# A minibinder against BRI1-like protein 2

The target was serine/threonine-protein kinase BRI1-like protein 2 from Triticinae, possibly a single domain of it, and the binder was a 65-residue miniprotein.

Target sequence: MAGIDLSGNSLSQEIPGGLTTLLGLRYLNLSGNHLSGCIPEDIGNLVLLESLDLSQNQLSGEIPPSFAALKAMSALNLSTNDLSGRIPTGSQLQTLVDPSIYSNNPGLCGFPLKDCVNSSDTDAK

Starting binder: MKYVLRYKNMTIETDDPEEVEKIKELLKLLKEMAGDKSSPSGVELTKYREDGSGEEIYYYELKDN

The site lay near the start of the target chain. The binder's second strand paired with the target strand around Gly3 and Asp5, while its first helix rested against target Leu6, Leu11, Pro16, Leu19 and Leu22. All structures and outcomes here were computed, and none was confirmed by experiment. Each mutant was made from the running best and compared with it.

## The paired strand and its flanking loop

Glu13Asn + Met33His was predicted to destabilize the complex severely. In the starting binder, Glu13 made a backbone hydrogen bond with target Gly3, and Met33 bonded through its backbone to target Ser12 while touching target Pro16. The mutant could not be placed reliably on the target, and neither mutation could be blamed alone.

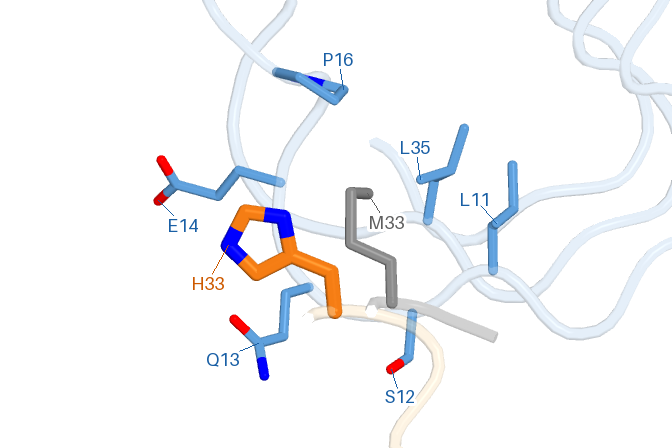
Met33His is shown near target Ser12 and Pro16, with the old side chain gray, the new one orange and target residues blue. Dashes in these pictures mark polar contacts in a single prediction; the text counts only contacts that most of the models share.

Glu13Trp was computed to be favorable and became the running best. Tryptophan kept the backbone bond to target Gly3 and extended the packing to target Ala2, Ile4 and Tyr27. Glycine has no side chain, so it probably left room for a broad ring to lie across the strand and cover nonpolar surface that glutamate had not.

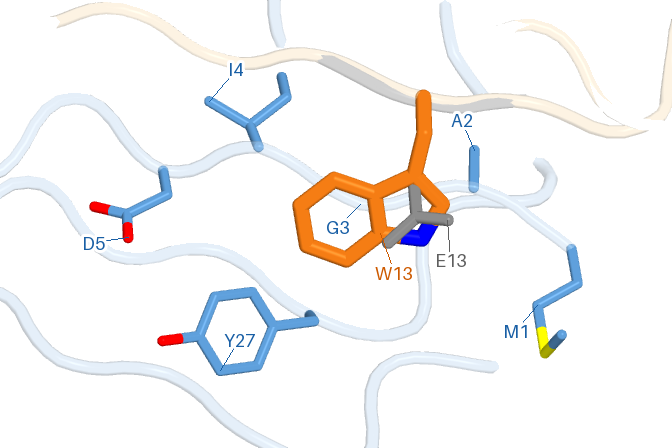
Glu13Trp is shown with target Ala2, Gly3, Ile4 and Tyr27.

Asp15Ser left predicted stability essentially unchanged and was not retained. Serine lost the packing against target Met1 but preserved both hydrogen bonds to its backbone, suggesting that the size and charge of aspartate mattered little.

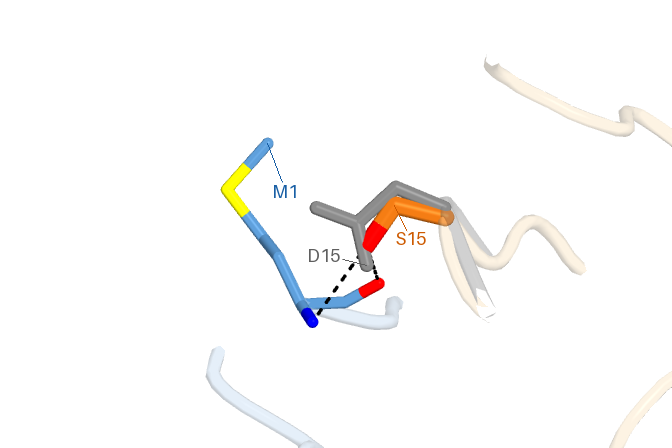
Asp15Ser is shown beside target Met1.

## The helix along target Leu22 and Pro16

The mutation Glu19Lys was computed to be unfavorable. Lysine touched target Leu22 as glutamate had, but the binder's Lys22 lost its own contact with that leucine. The two lysines were about one helical turn apart, so replacing a possible charge attraction with a repulsion may have displaced Lys22.

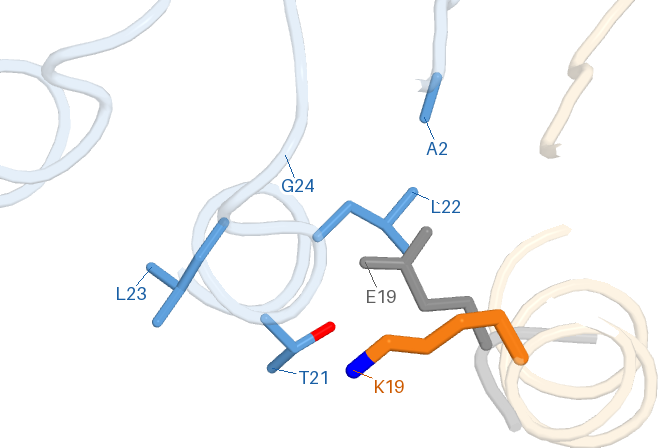
Glu19Lys is shown with target Thr21, Leu22 and Gly24.

For Lys22Arg + Met33Phe, the prediction was a large destabilization. Arginine still lay against target Leu22. Phenylalanine kept the bonds to target Ser12 and the contact with Pro16, adding one with Gln13, but binder Leu29 came away from target Pro16. A rigid ring may have fitted less well than flexible methionine, although its effect could not be separated from that of the arginine.

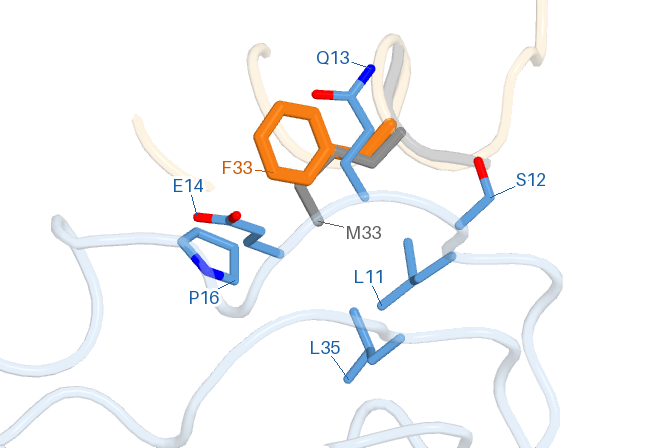
Met33Phe is shown with target Ser12, Gln13 and Pro16.

Leu29Ile + Glu56Ile was predicted to destabilize the complex. Isoleucine at 29 only grazed target Pro16, where leucine had packed, and binder Leu26 gained a contact with target Gly18. Position 56 had no consistent contact with the target in either form, so any effect it had was presumably indirect.

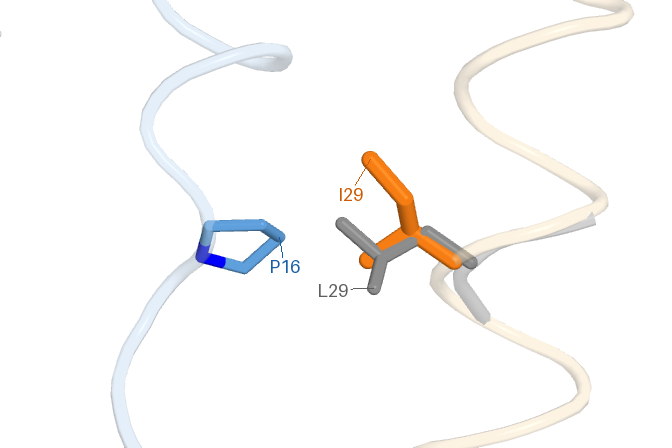
Leu29Ile is shown beside target Pro16.

Glu19Trp + Ala34Leu was computed to be strongly unfavorable. Tryptophan reached target Ala2 and Leu25 as well as Leu22, and bonded to the target backbone at Leu23. Leucine packed against target Leu11, which alanine had hardly reached. Meanwhile, binder Asn9 lost hydrogen bonds to target Ser7 and Asn9, and binder Asp15 stopped packing against target Met1. The added bulk may have shifted the binder, trading established contacts for new ones.

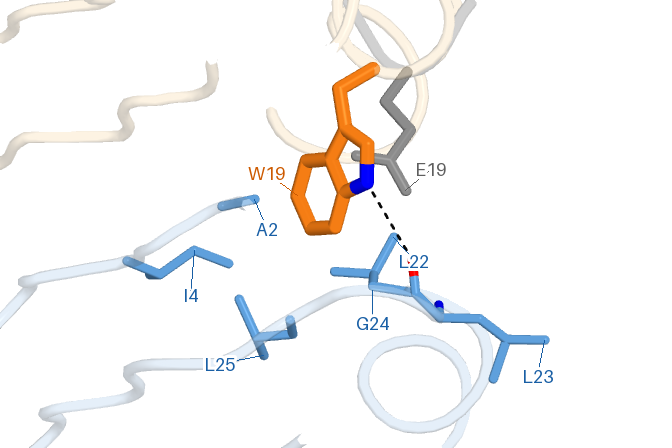
Glu19Trp is shown with target Ala2, Leu22, Leu23 and Leu25.

## The two ends of the strand and the adjoining helix

Trp13Tyr + Asp15Asn was computed to be about neutral, so the running best stood. Tyrosine covered target Ala2 and Gly3 without reaching Ile4 or Tyr27, and asparagine kept only the backbone-to-backbone bond with target Met1. This suggested that a smaller aromatic ring could serve at 13, provided the backbone pairing held.

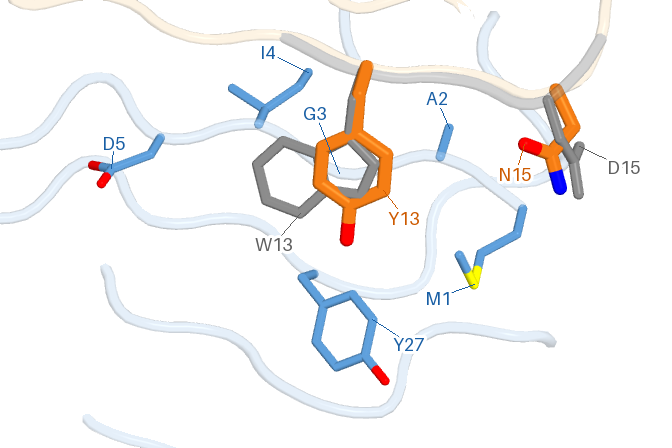
Trp13Tyr + Asp15Asn is shown along the target from Met1 to Asp5, with Tyr27 also drawn.

A large predicted destabilization followed Asn9Glu + Ala34Phe. Glutamate lost the hydrogen bonds that asparagine had made to the backbone of target Ser7 and Gly8; unlike an amide, a carboxylate cannot donate to backbone carbonyls. Phenylalanine packed against target Ser10 and Leu11, while binder Met10 and Leu29 lost contacts with target Asn9 and Pro16, respectively. Either the missing bonds or crowding at 34 could have been responsible.

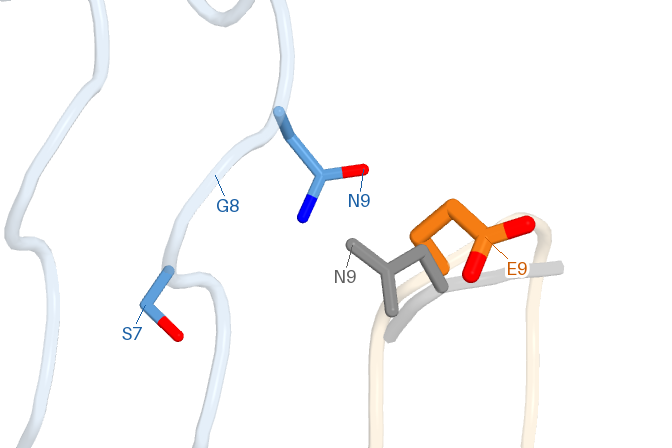
Asn9Glu is shown with target Ser7, Gly8 and Asn9.

Leu30Lys + Ala34Leu was also computed to be highly unfavorable. No trustworthy binding arrangement emerged. Binder Leu30 had packed against target Leu6 and Leu11, a nonpolar patch where burying a charge would be expected to be costly. However, position 34 had again been enlarged, so lysine was not necessarily the sole cause.

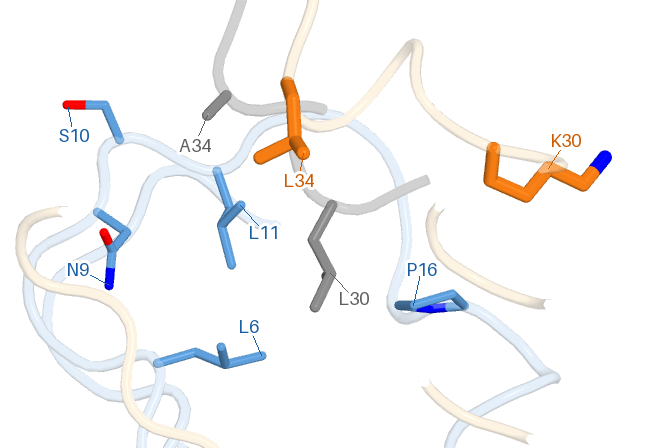
Leu30Lys + Ala34Leu, laid onto the earlier design's pose, is shown with target Leu6, Ser10 and Leu11.

## The nonpolar center and outlying loops

Ile12Leu + Pro40Tyr was predicted to stabilize the complex, and both mutations were carried forward. Leucine packed against target Ile4 as isoleucine had, and binder Thr14 gained a contact with target Ala2. The differently branched side chain may have let the strand settle closer. Loop position 40 stayed out of regular contact with the target, but a contribution from it could not be excluded.

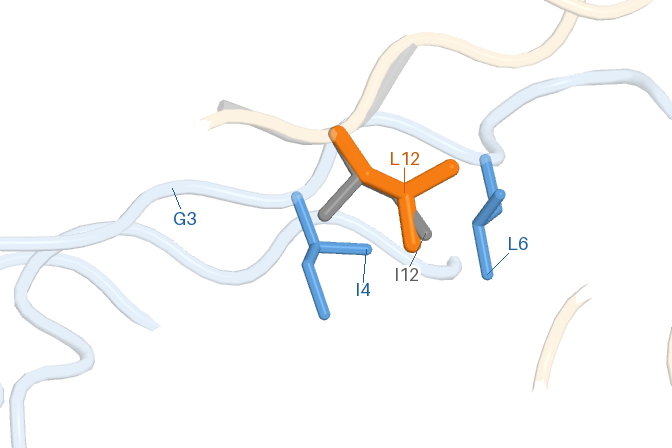
Ile12Leu is shown with target Gly3, Ile4 and Leu6.

The pair Leu29Ile + Gly54Ile was computed to be favorable and gave a new running best. Isoleucine at 29 again only brushed target Pro16, and loop position 54 made no persistent target contact. Elsewhere, binder Met10 gained target Leu11 and binder Leu12 gained target Leu6, while binder Asn9 and Asp15 each lost a hydrogen bond. Closer nonpolar packing may have outweighed those losses, though local contacts did not explain the shift. Leu29Ile had earlier appeared in an unfavorable mutant, so the partner mutation or the background evidently mattered.

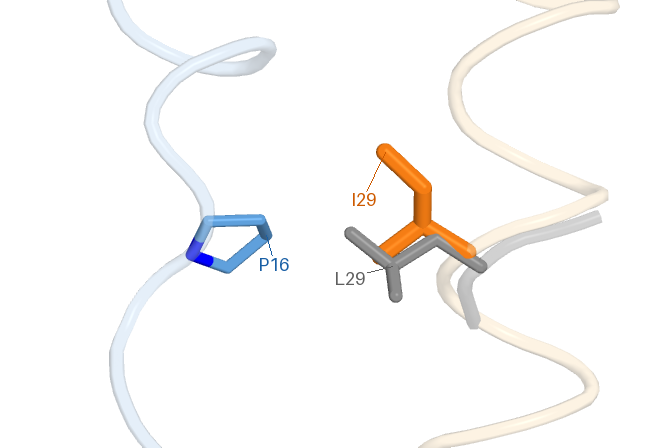
Leu29Ile is shown next to target Pro16.

With Leu26Phe + Ala34Glu, the complex was predicted to be destabilized. Phenylalanine retained target Pro16 and Leu19 and also reached Ile4, whereas glutamate, like alanine, scarcely met target Ser10 and Leu11. The contacts offered no clear cause; a crowded ring or a charge near target Leu11 were both possible.

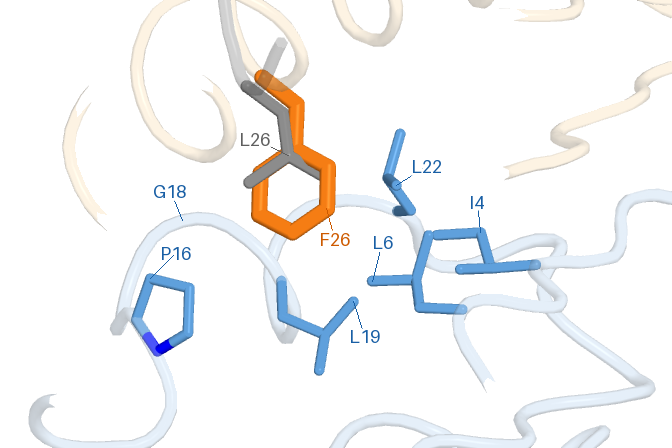
Leu26Phe is shown with target Ile4, Pro16 and Leu19.

Met10Leu + Glu19Ala was predicted to destabilize the complex greatly. The mutant had no dependable placement on the target. In the running best, Met10 lay against target Leu6, Asn9 and Leu11, while Glu19 touched target Leu22 and bonded to the backbone of Gly24. Shortening both side chains may have weakened two separate supports at once.

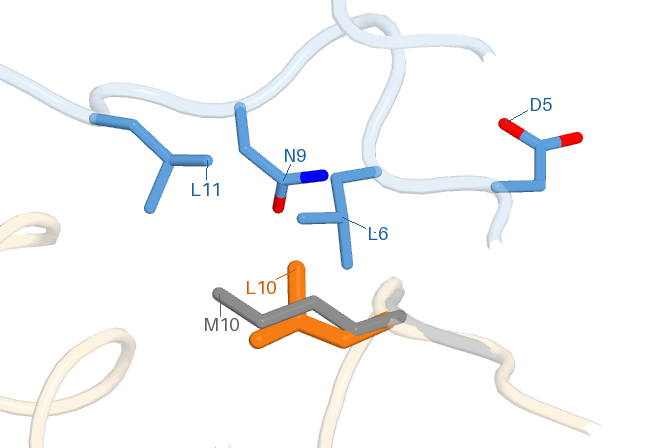
Met10Leu is shown with target Leu6, Asn9 and Leu11.

## The edges of the site

Trp13Asn + Asp15Glu was computed to be unfavorable. Asparagine kept the backbone pairing with target Gly3 and added a hydrogen bond to it, but gave up target Ala2, Ile4 and Tyr27. Glutamate still touched target Met1 and bonded to it, though no longer backbone to backbone. Binder Met10 and Thr14 also lost packing, while a few contacts formed elsewhere. The result was consistent with a preference for an aromatic ring at 13, although position 15 may have shared the cost.

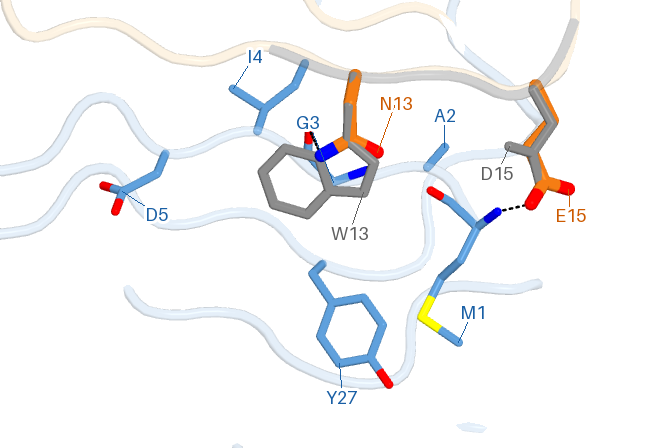
Trp13Asn + Asp15Glu is shown with target Met1, Ala2, Gly3, Ile4 and Tyr27.

Met33His on its own was predicted to destabilize the complex. Histidine preserved the bonds to target Ser12 and the contacts with Gln13 and Pro16, and binder Ile29 and Leu30 even gained packing. Lost contacts therefore did not explain the result. As with phenylalanine, a rigid ring may have suited this surface less well than methionine.

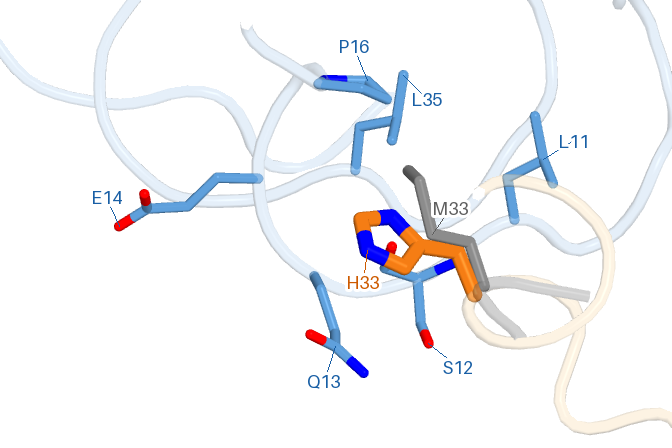
Met33His is shown with target Ser12, Gln13 and Pro16.

## What the predictions favored

The best design carried Ile12Leu + Glu13Trp + Leu29Ile + Pro40Tyr + Gly54Ile. It was computed to be far more favorable than the starting binder, with a confidently modeled interface.

Best binder: MKYVLRYKNMTLWTDDPEEVEKIKELLKILKEMAGDKSSYSGVELTKYREDGSIEEIYYYELKDN

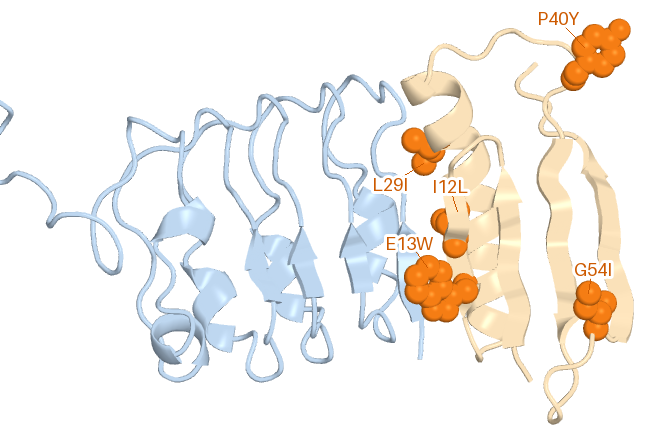
The whole complex is shown with the target pale blue, the binder pale orange and side chains that differ from the start as orange spheres.

The predictions favored a binder anchored by backbone hydrogen bonds from positions 11, 13, 15 and 33 to target Asp5, Gly3, Met1 and Ser12, respectively. The clearest side-chain preference was for an aromatic ring at 13, lying over target Gly3. Nonpolar binder residues Met10, Leu12, Leu26 and Leu30 covered the patch formed by target Ile4, Leu6, Leu11, Pro16 and Leu19, while binder Glu19, Lys22 and Ile23 met target Leu22. Position 15 tolerated small polar residues.

Single mutations argued against lysine at 19 and histidine at 33, favoring glutamate and methionine there. Paired mutations, with less certainty, favored keeping Asn9, Met10, Leu26 and Leu30 and avoiding enlargement of Ala34, since every mutant with a bigger residue there was computed to be unfavorable. Extra contacts alone did not ensure higher predicted stability.